Editing a minibinder against a CBS domain protein

The target is a CBS domain-containing protein from Myxococcota: MRRLEKTIREIGWTHAVPRLEVGDRVAEAFDAMSREVHDCVLVMRGAELAGIFTSRDFLNRVAALRADPAVVVLGDVMTPAPRTLRPRDPVAFAINWMAIEGFRNVPIVDDDGAVLGVLTVWDVMRHVEDIFDEIDATPRPTPPGGDTSSIISMVDLGGGS

The starting binder is a 69-residue minibinder: SDRDRDRRLYRELLELVIELANTDDEERYSEIKKEMRRIAKRAENKELFEILIDDFEADAEERRRRRRR

In silico complex, binder last:
Amino acid sequence: MRRLEKTIREIGWTHAVPRLEVGDRVAEAFDAMSREVHDCVLVMRGAELAGIFTSRDFLNRVAALRADPAVVVLGDVMTPAPRTLRPRDPVAFAINWMAIEGFRNVPIVDDDGAVLGVLTVWDVMRHVEDIFDEIDATPRPTPPGGDTSSIISMVDLGGGS
Amino acid sequence: SDRDRDRRLYRELLELVIELANTDDEERYSEIKKEMRRIAKRAENKELFEILIDDFEADAEERRRRRRR
Repeated sequence: MRRLEKTIREIGWTHAVPRLEVGDRVAEAFDAMSREVHDCVLVMRGAELAGIFTSRDFLNRVAALRADPAVVVLGDVMTPAPRTLRPRDPVAFAINWMAIEGFRNVPIVDDDGAVLGVLTVWDVMRHVEDIFDEIDATPRPTPPGGDTSSIISMVDLGGGS
Repeated sequence: SDRDRDRRLYRELLELVIELANTDDEERYSEIKKEMRRIAKRAENKELFEILIDDFEADAEERRRRRRR
């Protein structure tokens, strides 16, 4: 069995990502991300996952525009309807999105669509030996655009999905 | 604790990112980048901070390049 067939359930994800409401202000997201060193917050509309807002979104959509985080509404600058994965999905799907689409944060939902947490690039990196052991026995091509850090650093959709 | 240290450092990092995005002075811009790397050296989770800093610097440099056009 190849290590790339591991599921998201098998490697785990970050459960305690902050959840805010679409009507909350960006300042609340900044505080939430800083309180626990999270790269993102999940943006909810009640029980529904409405979007994701990342530190890169904060930089590009708020700070760089000199907008006031105390008045900017989170729903206006979040990435809406983010792509999601489920615990039974192969981790390879998340890795592909992280490497090619540049996502650092993928929301994880159950079969009913309820949010369980976020699979982060950090969650994947902690298990890289286990994920890629069979691939490491084969000569690896150079990753597109340089090393993994460069590819991951190009994540700018804020949606992690 | 290490967790408390990284929380304080992350807040400091985001404040530097705000300044980086808004400074036009070349000397200050370069100094901010150095300060961000010093934060990463002090962090317990150094790899996370380095990844974040790489992203922030890449975005800021791209924004500056577009303005110079």

The binder's first helix lies along the target's Phe30, Ser34 and Val37, reaching Phe58 and a loop around Arg66. Its third helix runs from the target's Trp122 and Met125, past Arg104 and Arg56, to Asn60. All structures and outcomes here come from computer predictions, not from measurements. Each design is compared with the working design, the best one so far.

The first design is Ile18Tyr/Phe56Leu. In the first helix, Ile18 touches the target's Phe58, and in the third, Phe56 rests on its Ser55 and Leu59. The pair is predicted to be highly advantageous and becomes the working design. Tyr18 keeps Phe58, reaches the target's Ala63, Arg66 and Pro69, and hydrogen bonds to the backbone of Arg66 and Ala67, while Leu56 adds the target's Arg56. A long ring with a polar tip seems to suit this edge between helix and loop, though either edit could contribute.

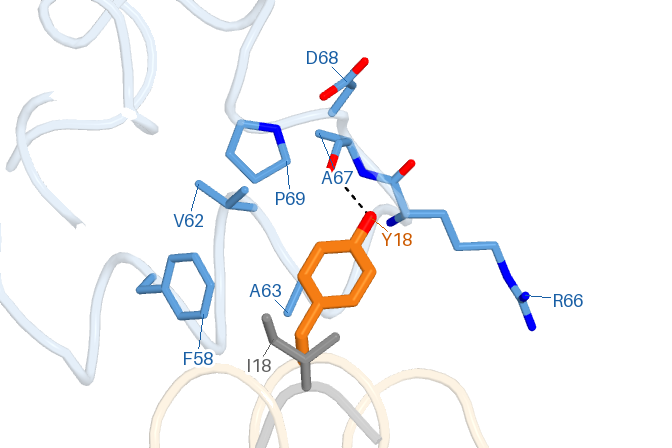
Ile18Tyr, with the old side chain in gray, the new one in orange, and target residues including Phe58, Arg66 and Pro69 in blue. Each close-up shows one of several predicted models, with close polar atoms joined by dashes; the text goes by what most predictions agree on, which may be fewer bonds.

Arg7Asn/Leu14Phe changes the first helix. Arg7 contacts the target's Arg35 and Val37 and forms a salt bridge with Glu36, while Leu14 sits against its Phe30 and Phe58. The prediction is severely damaging. Asn7 holds only Arg35, and Phe14 spreads onto the target's Met33 and Ser55. Lost reach and charge at 7, or crowding at 14, could be responsible.

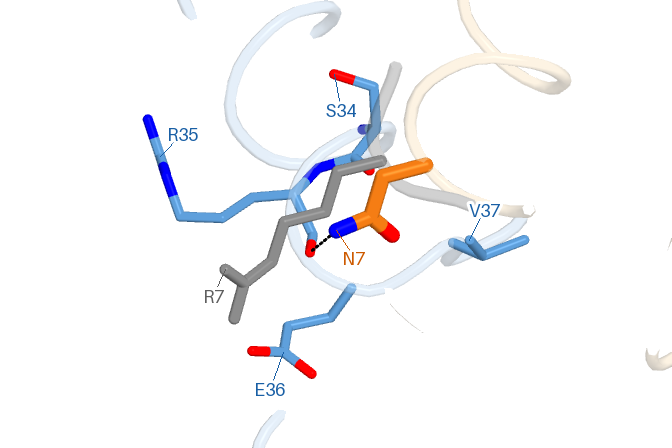
Arg7Asn beside the target's Arg35, Glu36 and Val37.

Asn22Asp alters the loop after the first helix, where Asn22 hydrogen bonds to the target's Arg66 and the backbone of Ala63. This edit is predicted to be very damaging. Asp22 gains a salt bridge with Arg66, but the hydrogen bonds disappear. A negative charge may sit poorly near the backbone oxygen of Ala63, even with an arginine next door.

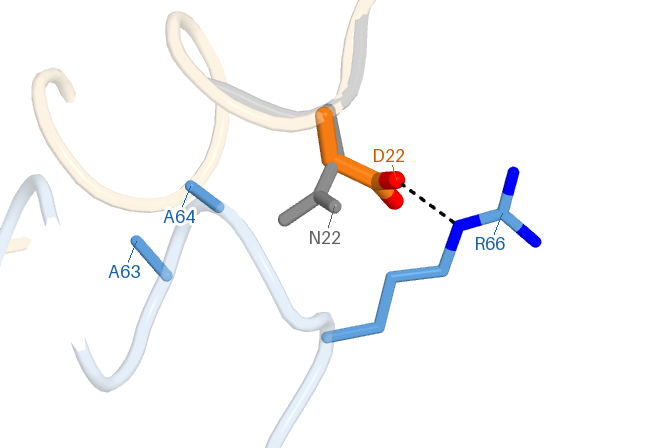
Asn22Asp with the target's Ala63, Ala64 and Arg66.

Next is Arg11Val. Arg11, in the first helix, lies over the target's Phe30 and Ser34 and pairs with Asp31. Valine is predicted to be damaging. It only grazes Phe30 and Ser34, and probably lacks both the length and the charge this spot favors.

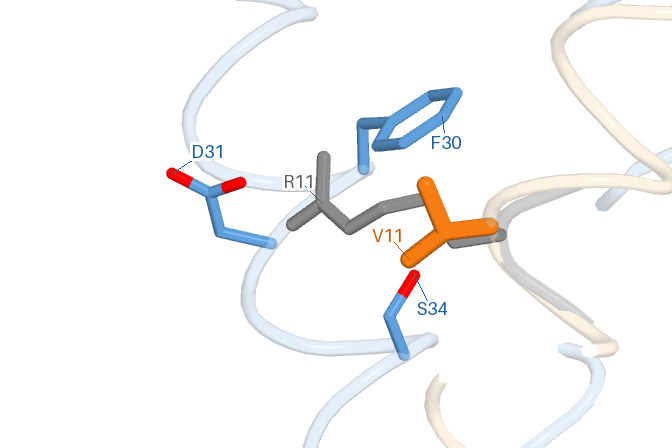
Arg11Val near the target's Phe30, Asp31 and Ser34.

Leu52Arg/Asp59Glu changes the third helix. Leu52 touches the target's Asp39, and Asp59 forms a salt bridge with its Arg56 and a hydrogen bond with Asn60. Together the edits are predicted to be damaging. Glu59 keeps both links, while Arg52 meets Asp39 without forming a salt bridge, and the binder's Tyr10 loses its hydrogen bond to Asp39. An unpaired charge at 52 is one possible cost.

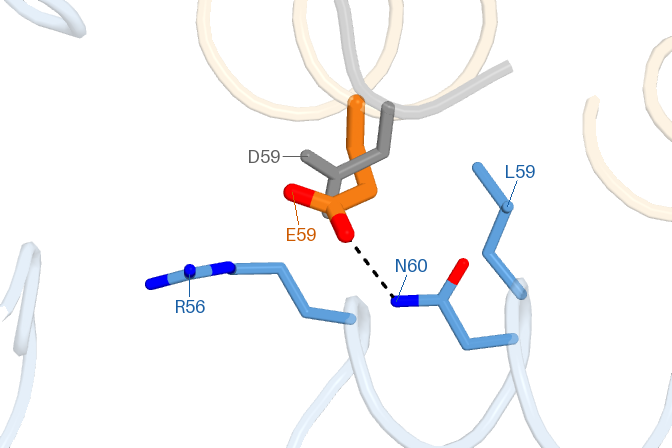
Asp59Glu with the target's Arg56, Leu59 and Asn60.

Leu48Tyr replaces a leucine early in the third helix that leans on the target's Trp122. It is predicted to be advantageous and joins the working design. Tyr48 keeps Trp122, adds the target's Val37, and hydrogen bonds to the backbone of Val37 and Asp39. The likely benefit is a side chain long enough to span the gap between the tryptophan and that loop.

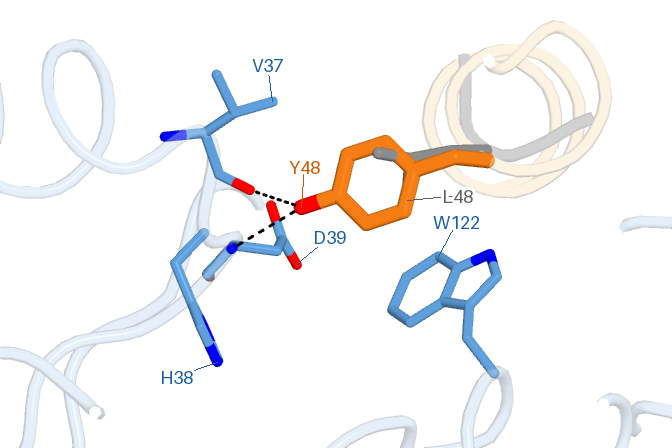
Leu48Tyr among the target's Val37, His38, Asp39 and Trp122.

In Tyr10Met/Asp54Arg, the old Tyr10 covers the target's Met33, Ser34 and Val37 and hydrogen bonds to Asp39, while Asp54 has no lasting target contact. The edits are predicted to be tolerated, with no real gain, so the working design stays. Met10 touches Ser34, Val37 and Asp39, and Arg54 finds no steady partner. The binder's Leu14 picks up Met33, which may help compensate.

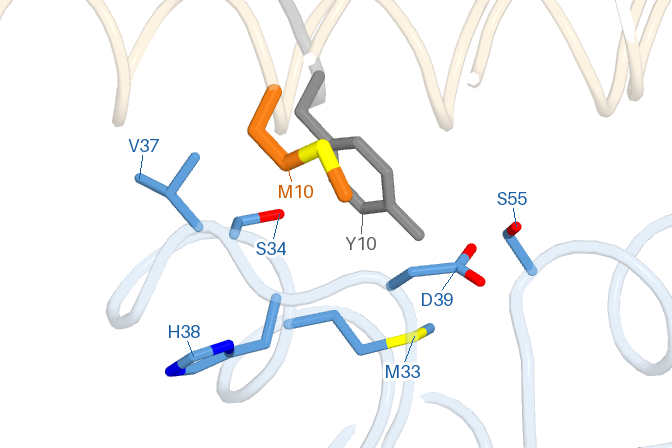
Tyr10Met with the target's Met33, Ser34, Val37 and Asp39.

Glu47Pro edits the start of the third helix, where Glu47 rests against the target's Met125. The predicted effect is neutral, and the edit is not kept. Pro47 merely brushes the target's Trp122. The Met125 contact seems to matter little, and proline often fits in a helix's first turn.

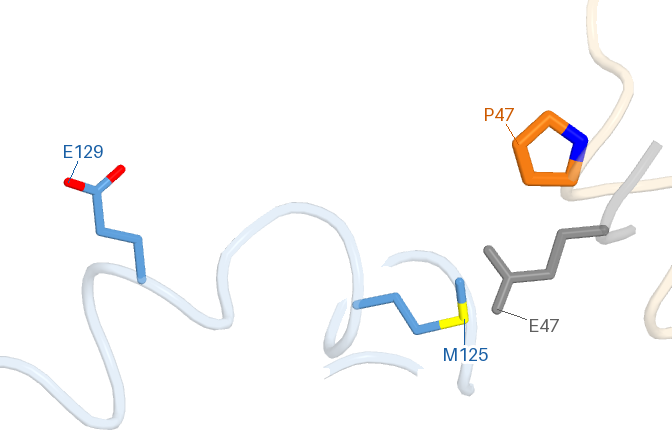
Glu47Pro near the target's Met125 and Glu129.

Tyr10Thr/Asp59Trp/Arg63Asn replaces the tyrosine by the target's Val37, the aspartate paired with its Arg56, and an arginine lying on its Asn60 and Ala64. All three together are predicted to be tolerated, but are not adopted. Thr10 touches only Ser34, Trp59 lies against Arg56, and Asn63 hydrogen bonds to Asn60. The binder's Asp55 now forms a salt bridge with Arg56, perhaps covering for Asp59.

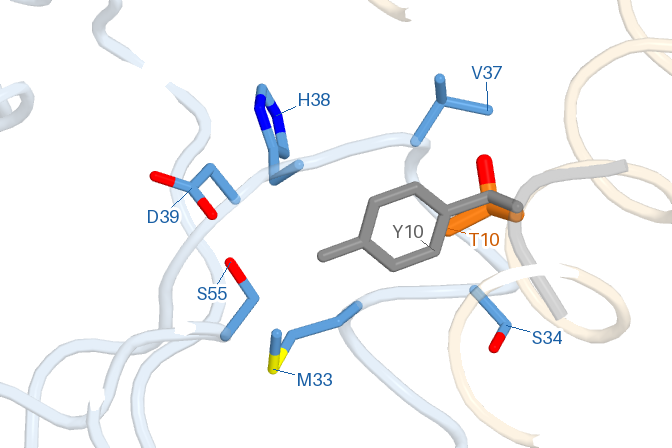
Tyr10Thr with the target's Met33, Ser34, Val37 and Asp39.

Arg11Tyr/Tyr48Leu/Leu52Asn removes the arginine paired with the target's Asp31, the tyrosine linking its Val37 to Trp122, and the leucine on its Asp39 and Trp122. The combination is predicted to be severely damaging. No reliable bound arrangement emerges, so there are no new contacts to read. Undoing Tyr48 and losing Arg11 probably both hurt, and the share of Asn52 is unknown.

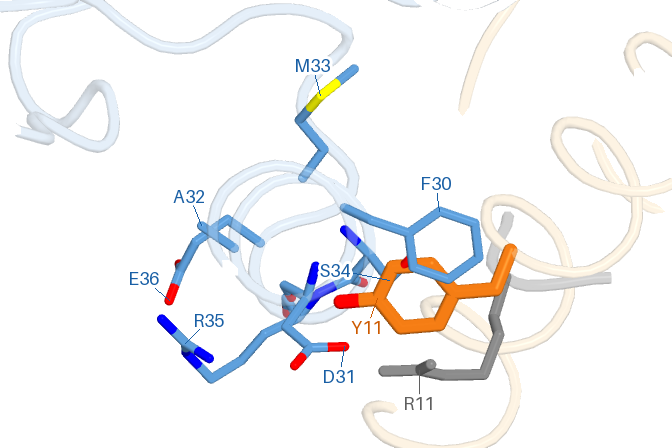
Arg11Tyr, overlaid on the working design's pose, with the target's Phe30, Asp31 and Ser34.

Phe49Met/Asp59Pro changes a third-helix phenylalanine that skims the target's Val37, along with the aspartate bonded to its Arg56 and Asn60. This pair is predicted to be strongly damaging. Met49 has no stable contact, and Pro59 touches only the target's Leu59. Since a design with Trp59 manages without those bonds, proline disrupting the middle of the helix is a likelier cause, though Met49 may contribute.

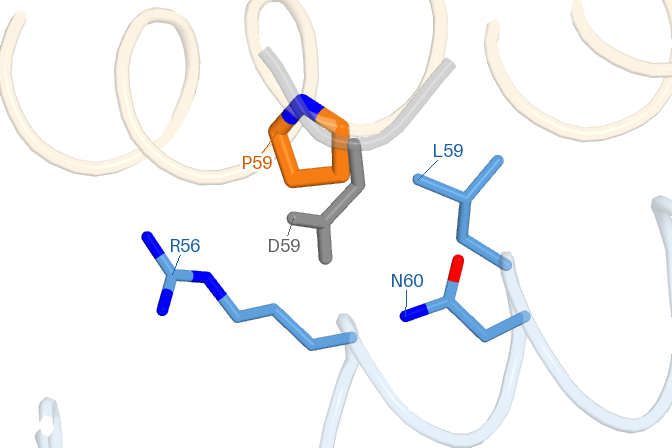
Asp59Pro with the target's Arg56, Leu59 and Asn60.

Arg11Met puts a long, uncharged side chain where arginine meets the target's Phe30, Asp31 and Ser34. On its own, it is predicted to be highly damaging. Met11 retains just Ser34. Length alone appears insufficient, which points to the value of the positive charge beside Asp31.

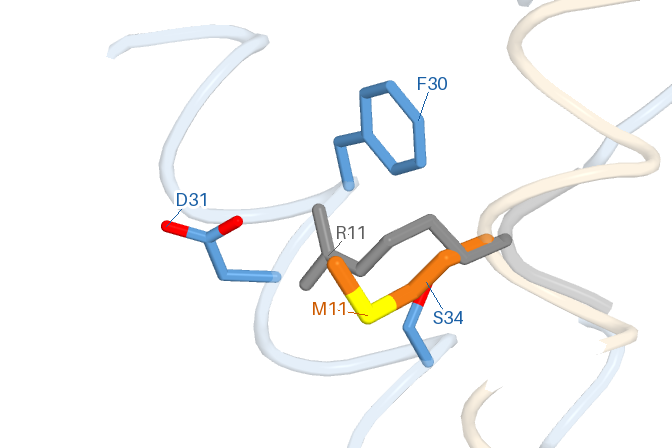
Arg11Met near the target's Phe30, Asp31 and Ser34.

Arg11Asp/Glu47Asp/Asp54Val reverses the charge facing the target's Asp31, shortens the glutamate on its Met125, and swaps a residue with no regular target contact. The predicted result is damaging. Asp11 scarcely reaches Phe30 and Ser34, Asp47 grazes the target's Trp122, and Val54 stays clear. The lost salt bridge is the natural suspect, although the contacts do not explain why this costs less than Arg11Met.

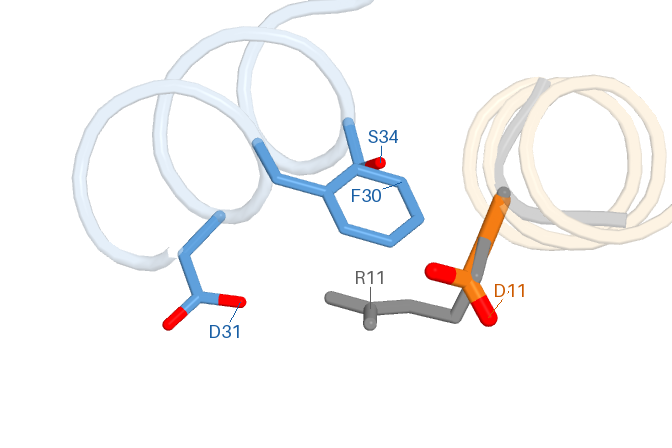
Arg11Asp near the target's Phe30, Asp31 and Ser34.

Ile51Asp/Arg63Leu changes two third-helix residues. Ile51 sits on the target's Trp122 and Met125, and Arg63 on its Asn60 and Ala64. The design is predicted to be tolerated, leaving the working design in place. Asp51 trades its nonpolar contacts for a salt bridge with the target's Arg104, and Leu63 keeps Ala64. The gains and losses may roughly cancel.

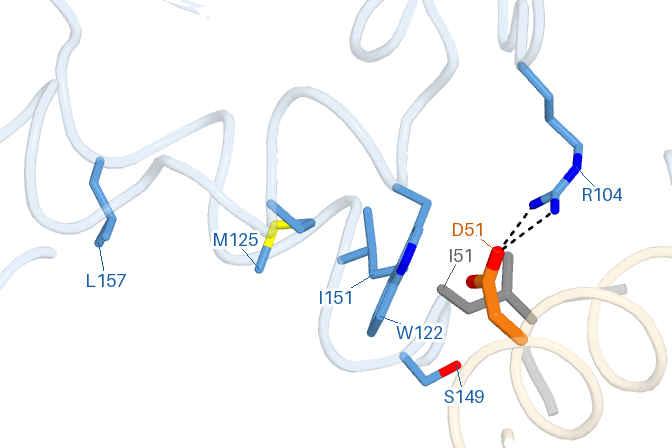
Ile51Asp with the target's Arg104, Trp122 and Met125.

Tyr10Phe/Asp59Phe removes the hydroxyl bonded to the target's Asp39 and the carboxylate bonded to its Arg56 and Asn60. These edits are predicted to be very damaging. Both rings make broad contact, Phe10 from the target's Met33 to Asp39 and Phe59 across Arg56, Leu59 and Asn60, but the binder's Tyr48 loses Val37. Other designs give up the same polar bonds harmlessly, so the fit of these particular rings may be the trouble.

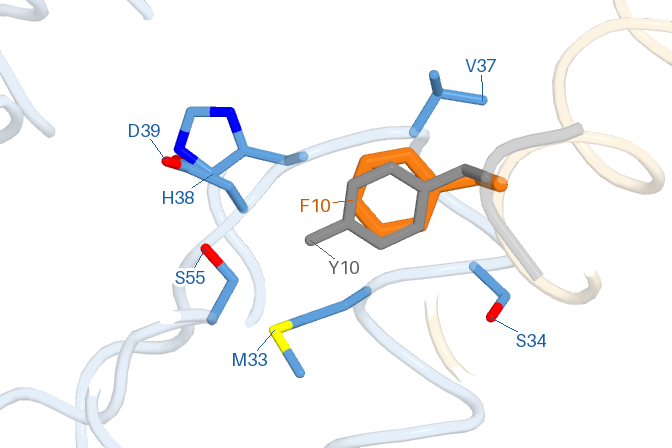
Tyr10Phe with the target's Met33, Val37, His38 and Asp39.

Arg7Lys/Tyr48Met replaces the arginine on the target's Arg35 and Val37 and the tyrosine on its Val37, Asp39 and Trp122. The swap is predicted to be tolerated, without improvement, and is set aside. Lys7 still touches Arg35 and Val37, and Met48 still spans Val37 and Trp122, but neither keeps its hydrogen bonds to the target's backbone. Reach may count for more than those bonds at both positions.

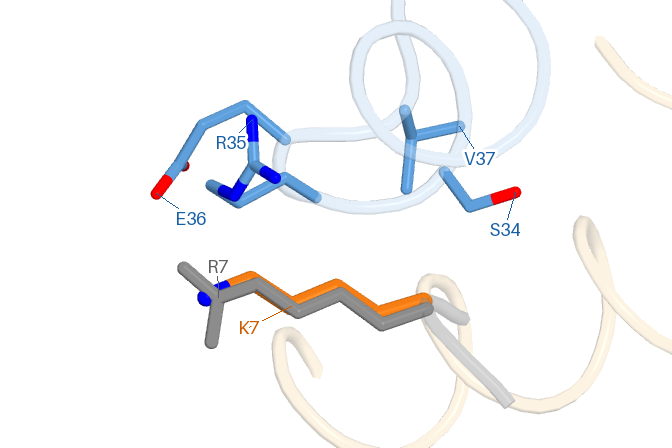
Arg7Lys beside the target's Arg35, Glu36 and Val37.

Ala21Gly/Asn22Pro/Arg63Ile edits both helices at one end of the site. Ala21 touches the target's Ala63 and Ala64, Asn22 bonds to its Ala63 and Arg66, and Arg63 lies on its Asn60 and Ala64. The trio is predicted to be advantageous and becomes the working design. Gly21 makes only faint contact, Pro22 rests on Arg66, and Ile63 covers the target's Leu59, Asn60 and Ala64. Isoleucine may suit this largely nonpolar patch, and proline may stiffen the loop without adding charge, but no edit can be credited alone.

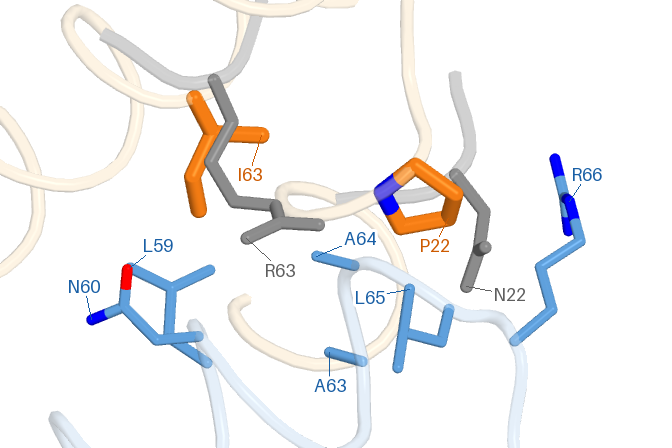
Arg63Ile and Asn22Pro with the target's Leu59, Asn60, Ala63, Ala64 and Arg66.

Tyr10Met/Glu47Pro again replaces the tyrosine bonded to the target's Asp39 and the glutamate on its Met125. Once more the edits are predicted to be tolerated, with nothing gained, and they are not kept. Met10 touches the target's Ser34, Val37 and Asp39, and Pro47 brushes its Trp122. Both positions appear to allow some variety.

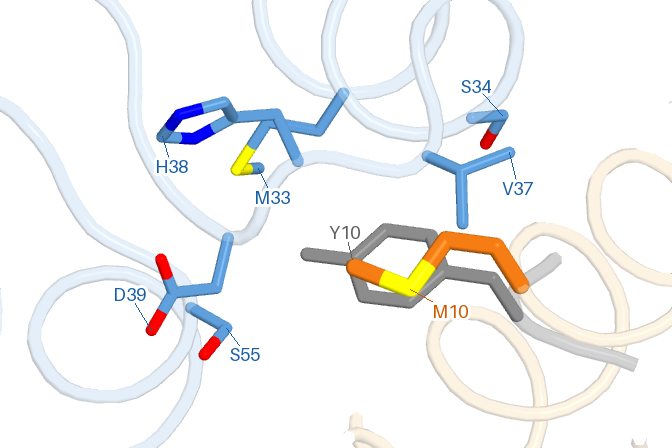
Tyr10Met with the target's Met33, Ser34, Val37 and Asp39.

The best design overall carries Ile18Tyr/Ala21Gly/Asn22Pro/Leu48Tyr/Phe56Leu/Arg63Ile and is predicted to be far better than the start, with a confidently modelled interface: SDRDRDRRLYRELLELVYELGPTDDEERYSEIKKEMRRIAKRAENKEYFEILIDDLEADAEEIRRRRRR

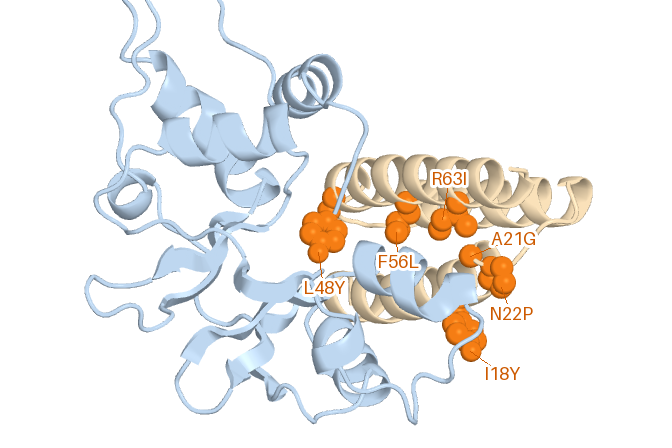
The final complex, with the target in pale blue, the binder in pale orange, and side chains that differ from the start as orange spheres.

For this target, the predictions favor a first helix with arginine at 11, facing the target's Asp31, and a long positive side chain at 7, near its Glu36. The best design sets Leu14, Val17 and Tyr18 against the target's Phe58, with the tyrosine reaching the backbone of the loop beyond, and follows them with Gly21 and Pro22.

On the third helix, the predictions favor tyrosine at 48, or perhaps methionine, to span the target's Val37 and Trp122. Leu52 lies by the target's Asp39, Leu56 and Ile63 cover its Leu59, and Asp55 and Asp59 meet its Arg104 and Arg56. Several of these choices are supported only in combination, and binder positions 10, 47, 51 and 54 accept some substitutions.

The predictions argue most directly against replacing Arg11 or putting aspartate at 22. With less certainty, they disfavor proline at 59, arginine or asparagine at 52, and the pairs Asn7 with Phe14 and Phe10 with Phe59. More contacts or an extra salt bridge do not by themselves improve predicted binding.